Engineer: The target is a Cro/CI family transcriptional regulator from Pseudomonas, and the binder is a 70-residue minibinder.

Target: MNSIPLPDLVAQKGQAAVAEAFGVSPAAIHKAVRSGRKIVVTIHEDGTYTGEETRAFPCHDSPRSPQGPGQVKTPSPL

Starting binder: SMKLTEADLRYIDDLARSVVASPKNTEEDYEETIRFFESVMRAAERPEDVERILRIYKALLAGKKAAANQ

Backbone model:
């Protein structure tokens, strides 16, 4: 398993390759890089990419960031 | 610093090429990318960098028009 920050991955592989792997436009990858979001990409052995974003705590962002409100039924999951 | 680094130049070249080549970019994607290159142009100091960025800027404008016509 190989993990790398999104901006570093783009520098290594190129915008087009990263965009194709995620199935999005190159402009969408650029927007993600420029946004300052902390996205780390995992490159799987089958060649698929997944991305994970870490966000600052506390976070007072817009409600469009769904944290999965249906998941809060126990105090433990972190 | 106001100076574009070698890494910055590689990033903007790669971005421009990838955006123009892809059929997936929306008109909004082009508009945002164009605004980014406007800011990059303001940072460029060397004549060769300005010429490169202007060439990219023109290609993005053409791509936006093509996207708007879809």
């Amino acid at each position: 398993m190989n993990s790398i920050p999104l901006p570093d991955l783009v520098a290594q592989k190129g915008q087009a390759a990263v965009a194709e792997a995620f199935g999005v436009s190159p402009a969408a990858i650029h927007k993600a890089v420029r946004s300052g979001r902390k996205i780390v990409v995992t490159i799987h052995e089958d060649g698929t990419y997944t991305g994970e974003e870490t966000r600052a705590f506390p976070c007072h962002d817009s409600p469009r960031s769904p944290q999965g409100p249906g998941q809060v039924k126990t105090p433990s999951p972190l | 610093s106001m100076k574009l680094t070698e890494a910055d130049l590689r990033y903007i070249d790669d971005l421009a090429r990838s955006v123009v080549a892809s059929p997936k970019n929306t008109e909004e994607d082009y508009e945002e990318t164009i605004r980014f290159f406007e800011s990059v142009m303001r940072a460029a100091e060397r004549p060769e960098d300005v010429e490169r960025i202007l060439r990219i800027y023109k290609a993005l404008l053409a791509g936006k028009k093509a996207a708007a016509n879809q």

Where do they meet?

Analyst: Mainly at target G14 to A16 and S25 to R34, which face the binder's first two helices and their connecting loop. All structures and effects here are computed predictions, not measurements. Each variant is built on and compared with the best design so far, the template.

Engineer: Binder F36, in helix 2, rests against target H30 and R34. What does F36Y do?

Analyst: The predicted effect is neutral, so the template stays. Tyrosine touches the same residues, which suggests that the ring makes the contact and the hydroxyl adds little.

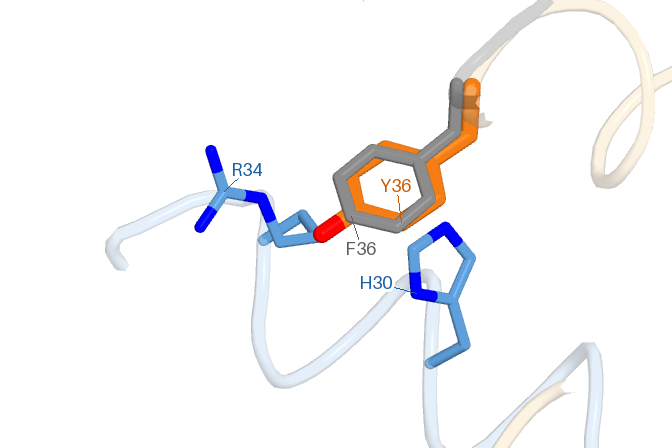
F36Y beside target H30 and R34, with the old side chain gray, the new one orange and target residues blue. These views use one predicted model apiece and draw its polar contacts as dashes; the discussion ignores those that don't recur across predictions.

Engineer: Binder S18, in helix 1, nestles among target Q15, A16 and P26 and hydrogen-bonds to the A16 backbone. What about S18K?

Analyst: The modelled interface deteriorates sharply, and the binder has no reliable placement. Lysine is probably too long for a spot where serine reaches the target backbone.

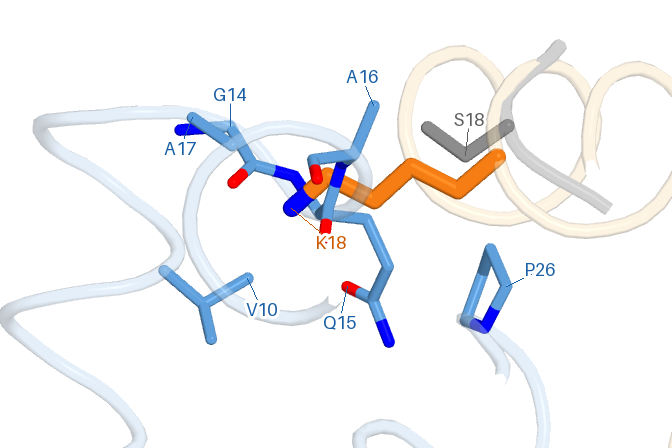
S18K overlaid on the template's pose, near target Q15, A16 and P26.

Engineer: Suppose S18N comes with D14L. Binder D14, also in helix 1, touches target G14 and Q15 and hydrogen-bonds to the Q15 backbone.

Analyst: The predicted effect is strongly negative, leaving the docking uncertain. Leucine's side chain cannot hydrogen-bond, and asparagine may crowd the serine's space, but either mutation could be responsible.

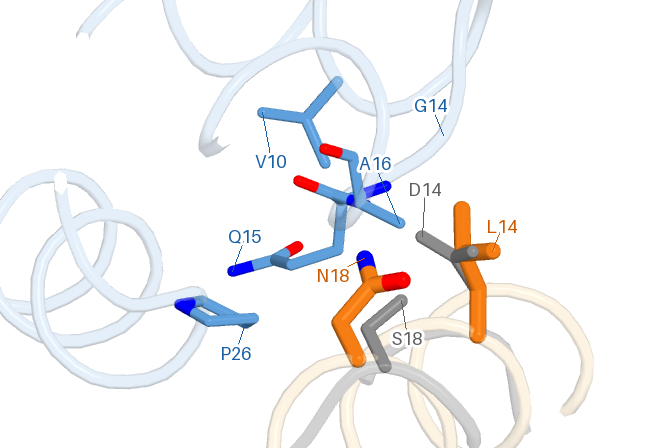
D14L and S18N on the template's pose, near target G14, Q15, A16 and P26.

Engineer: Binder L15 lies against target Q15 and H30 from helix 1. How does L15T fare?

Analyst: The modelled interface deteriorates greatly, with no dependable arrangement of the chains. Shorter, more polar and branched near the backbone, threonine likely cannot reproduce leucine's fit.

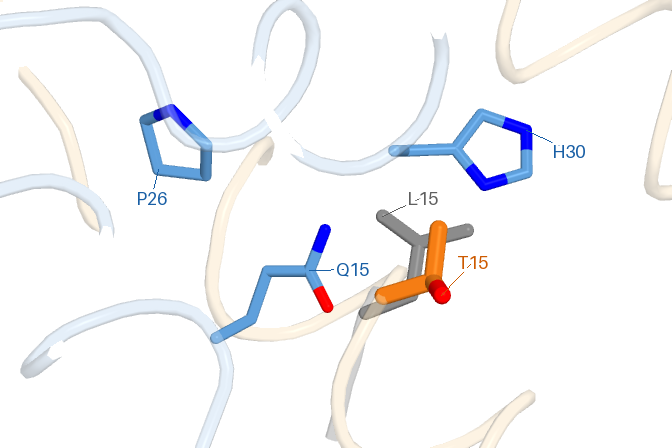
L15T on the template's pose, near target Q15, P26 and H30.

Engineer: Binder K24, in the loop, touches target S25, and binder E32, in helix 2, touches target K31. What about K24W with E32I?

Analyst: The predicted effect is negative, and the binder's position is unclear. Losing an acid near target K31 could matter, as could a bulky ring in the loop; this variant cannot separate them.

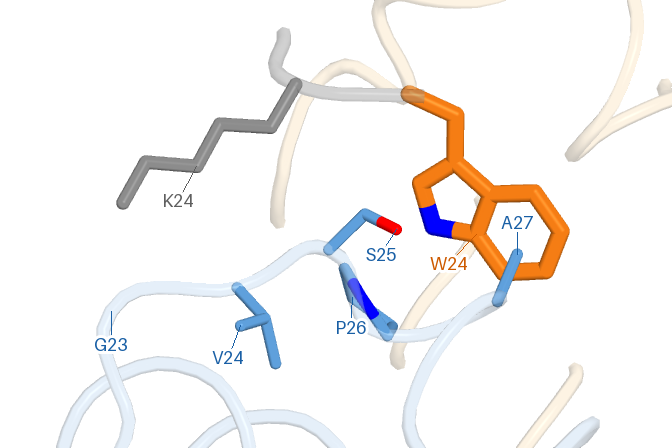
K24W on the template's pose, beside target G23 through A27.

Engineer: Binder K3, in the N-terminal loop, has no consistent contact with the target. What happens with K3L?

Analyst: The modelled interface improves, and K3L enters the template. Leucine makes no lasting contact either, so the contacts do not explain the gain.

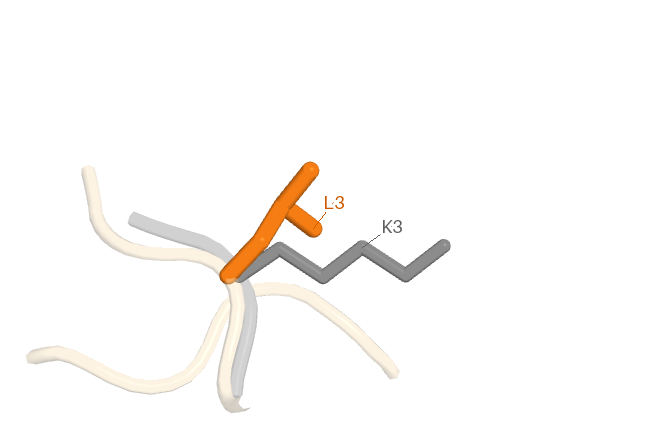
K3L, with no target residue near enough to draw.

Engineer: Binder D29, in helix 2, hydrogen-bonds to target S25 and touches target A27. And D29R?

Analyst: Its predicted effect is strongly negative, with no trustworthy placement. Arginine is longer, oppositely charged and a hydrogen-bond donor, so it probably cannot replace aspartate as an acceptor for that serine.

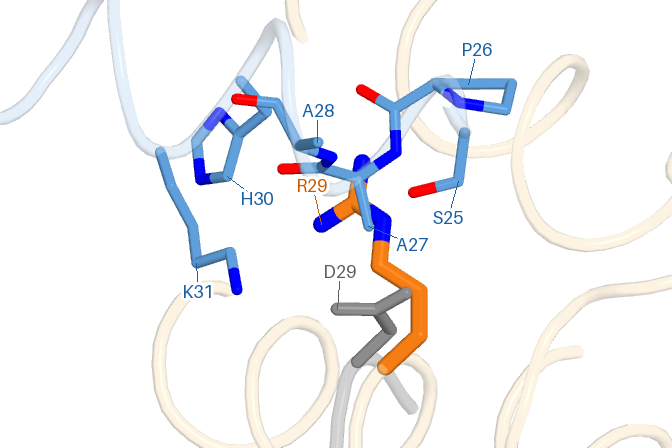
D29R on the template's pose, near target S25, A27 and K31.

Engineer: Back in the loop, binder N25 hydrogen-bonds to the backbone of target A27, while binder K24 meets target S25. What do K24A and N25Y do together?

Analyst: The modelled interface deteriorates severely, and its geometry becomes uncertain. Alanine may give up lysine's contact, or tyrosine may be too large so near the target backbone.

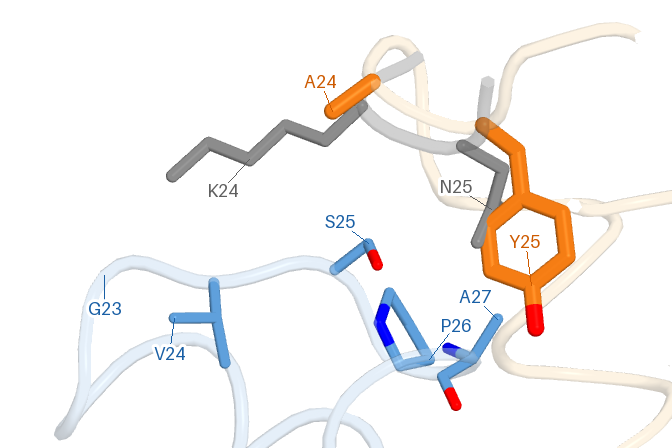
K24A and N25Y on the template's pose, beside target G23 through A27.

Engineer: What if F36V replaces the binder's ring against target H30 and R34?

Analyst: The predicted effect is large and negative, and no clear docking emerges. Valine is hydrophobic, but presumably lacks the reach and flat face to cover those side chains.

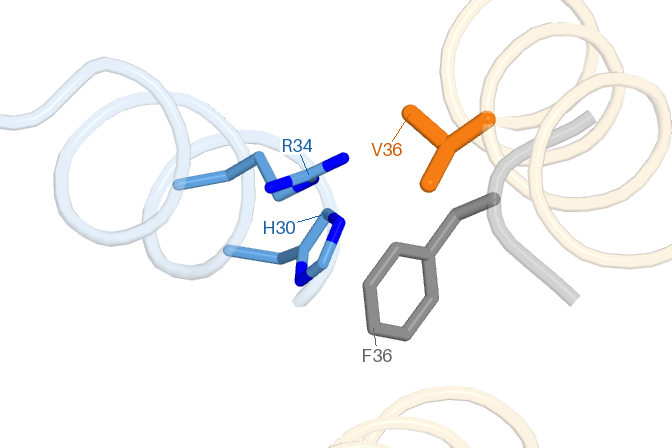
F36V beside target H30 and R34.

Engineer: And F36D, which puts an acid by the same histidine and arginine?

Analyst: Again the modelled interface deteriorates sharply, without a reliable pose. Any attraction to target R34 seems unable to replace the broad contact of a ring.

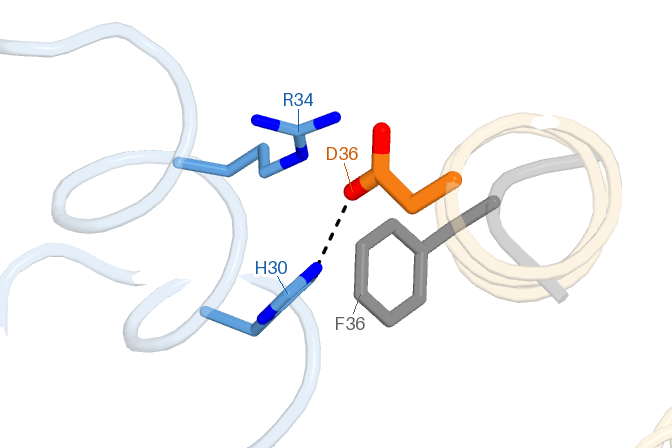
F36D beside target H30 and R34.

Engineer: Take F36W at that spot, together with F37L. Binder F37, its helix 2 neighbour, has no regular target contact.

Analyst: The predicted effect is positive, and both mutations join the template. Binder W36 keeps target H30 and R34 and also reaches target L78, while binder L37 stays out of the interface. The larger ring is a plausible cause, though neither mutation appears alone.

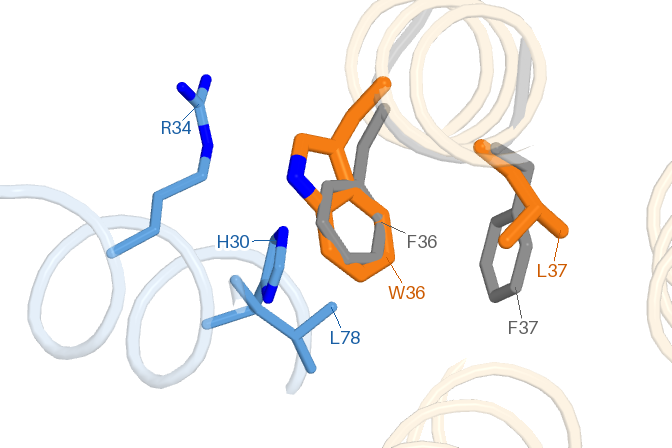
F36W and F37L, with target H30, R34 and L78.

Engineer: N25S shortens the binder loop residue that hydrogen-bonds to the target A27 backbone. What follows?

Analyst: The modelled interface improves greatly, so N25S is carried forward. The new serine loses that bond and only grazes target S25 and P26. Binder K24 gains contacts with target G23 and V24, while binder V19 leaves target A27. A smaller residue may let the loop settle more favorably against the target.

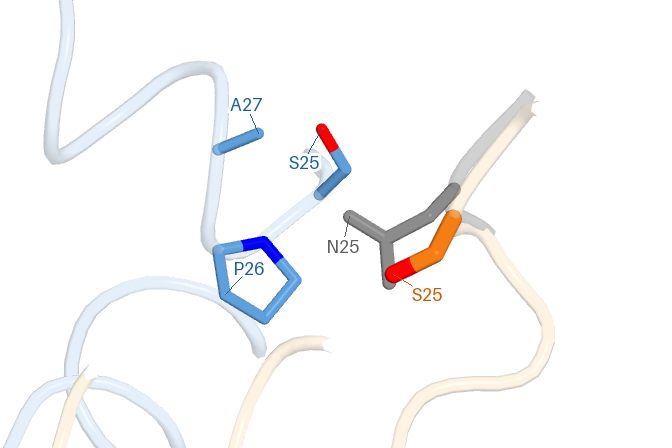
N25S beside target S25, P26 and A27.

Engineer: Binder D8, in helix 1, now touches target L78, and binder W36 covers target H30, R34 and L78. What about D8E with W36L?

Analyst: The predicted effect is strongly negative. The binder shifts, its E8 forming a salt bridge with target R34 and its Y11 also meeting that arginine, while its L36 only brushes target H30. Losing the ring is the likelier cause, given the earlier valine and aspartate variants, but D8E may contribute.

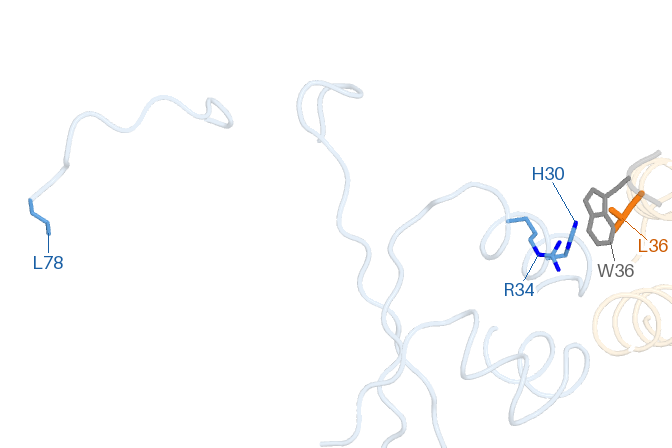
W36L beside target H30, R34 and L78.

Engineer: Binder L15 contacts target Q15 and H30, and binder S22, in the loop, sits against target P26. How do L15M and S22E fare?

Analyst: The modelled interface deteriorates badly, and the binder cannot be placed with confidence. Flexible methionine may fit less snugly, or glutamate may bring too much size and charge beside the proline.

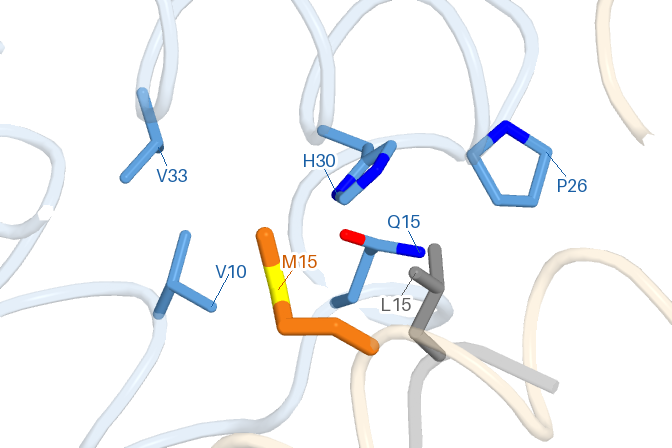
L15M among target V10, Q15, P26, H30 and V33.

Engineer: Binder I12, in helix 1, leans on target L78. What does I12V change?

Analyst: The modelled interface is essentially unchanged, and the template keeps isoleucine. Valine, one carbon smaller, scarcely reaches target L78, so this particular contact appears to count for little.

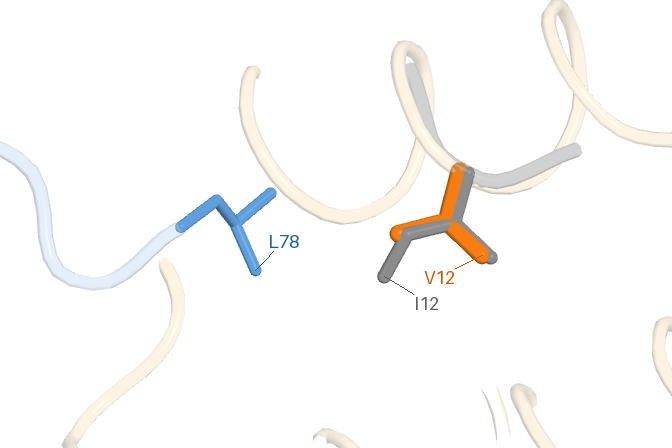
I12V beside target L78.

Engineer: What about D29L, at the binder aspartate that bonds to target S25 and touches target A27?

Analyst: A large negative effect is predicted, with the docking unresolved. Leucine is close to aspartate in shape, so this result and the arginine variant both point to a need for the carboxylate's hydrogen bond or charge.

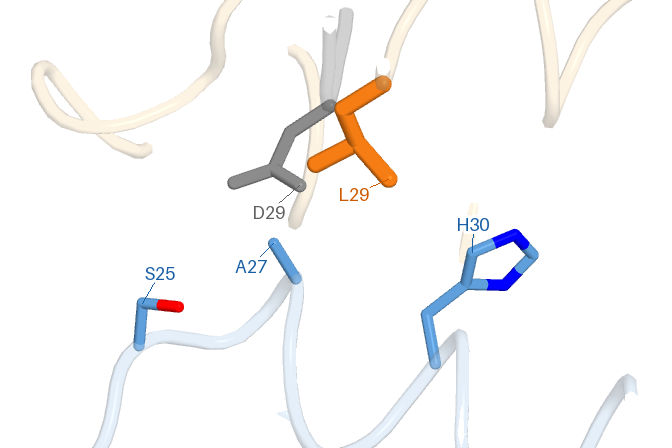
D29L near target S25, A27 and H30.

Engineer: Consider L15F with S18T. Binder L15 meets target Q15 and H30, and binder S18 bonds to the target A16 backbone beside target Q15 and P26.

Analyst: The modelled interface deteriorates steeply, leaving no credible pose. Both mutations add bulk where helix 1 runs close to the target, so crowding is plausible, though their shares are unknown.

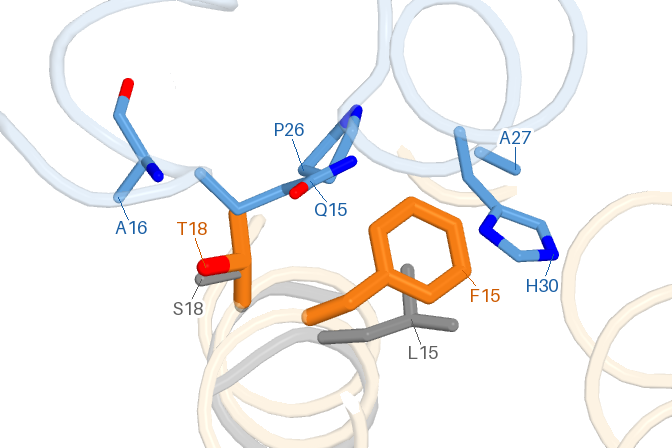
L15F and S18T on the template's pose, near target Q15, A16, P26 and H30.

Engineer: Binder K24 now lies along target G23, V24 and S25. What does K24R do?

Analyst: The predicted effect is about neutral, and lysine stays. Arginine keeps those contacts, adding a salt bridge with target E20 and a hydrogen bond to the target G23 backbone. The cost of shedding water and fixing a flexible side chain may offset these bonds.

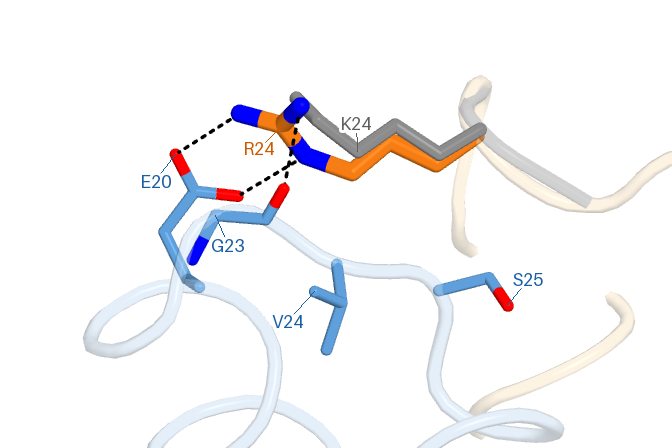
K24R with target E20, G23, V24 and S25.

Engineer: Which design is best overall?

Analyst: The template carrying K3L, N25S, F36W and F37L. Its modelled interface improves greatly on the start and is predicted with confidence.

Final binder: SMLLTEADLRYIDDLARSVVASPKSTEEDYEETIRWLESVMRAAERPEDVERILRIYKALLAGKKAAANQ

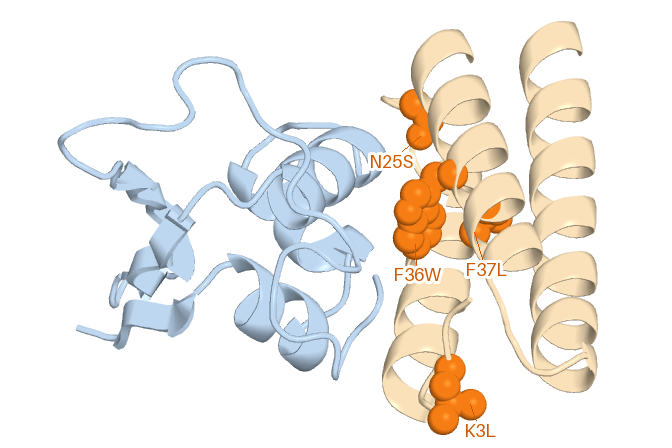
The final complex, with the target pale blue, the binder pale orange and the mutated side chains as orange spheres.

Engineer: What does this target want from a binder?

Analyst: The predictions favor a close-fitting helix 1, with leucine at 15 against target Q15 and H30 and a small serine at 18 bonding to the target A16 backbone. Binder Y11 hydrogen-bonds to target H30 and binder D14 to the target Q15 backbone, though no variant isolates either.

On helix 2, they favor aspartate at 29 for target S25 and an aromatic ring at 36 over target H30 and R34, with tryptophan also reaching target L78. Binder E32 forms a salt bridge with target K31, of unknown individual value. In the binder's loop, they favor serine at 25 and accept lysine or arginine at 24. Leucine at 3 helps for reasons the contacts leave open.

They argue against extra bulk at binder position 18, threonine at 15, losing the acid at 29 and losing the ring at 36. An added salt bridge or hydrogen bond does not by itself ensure a better modelled interface.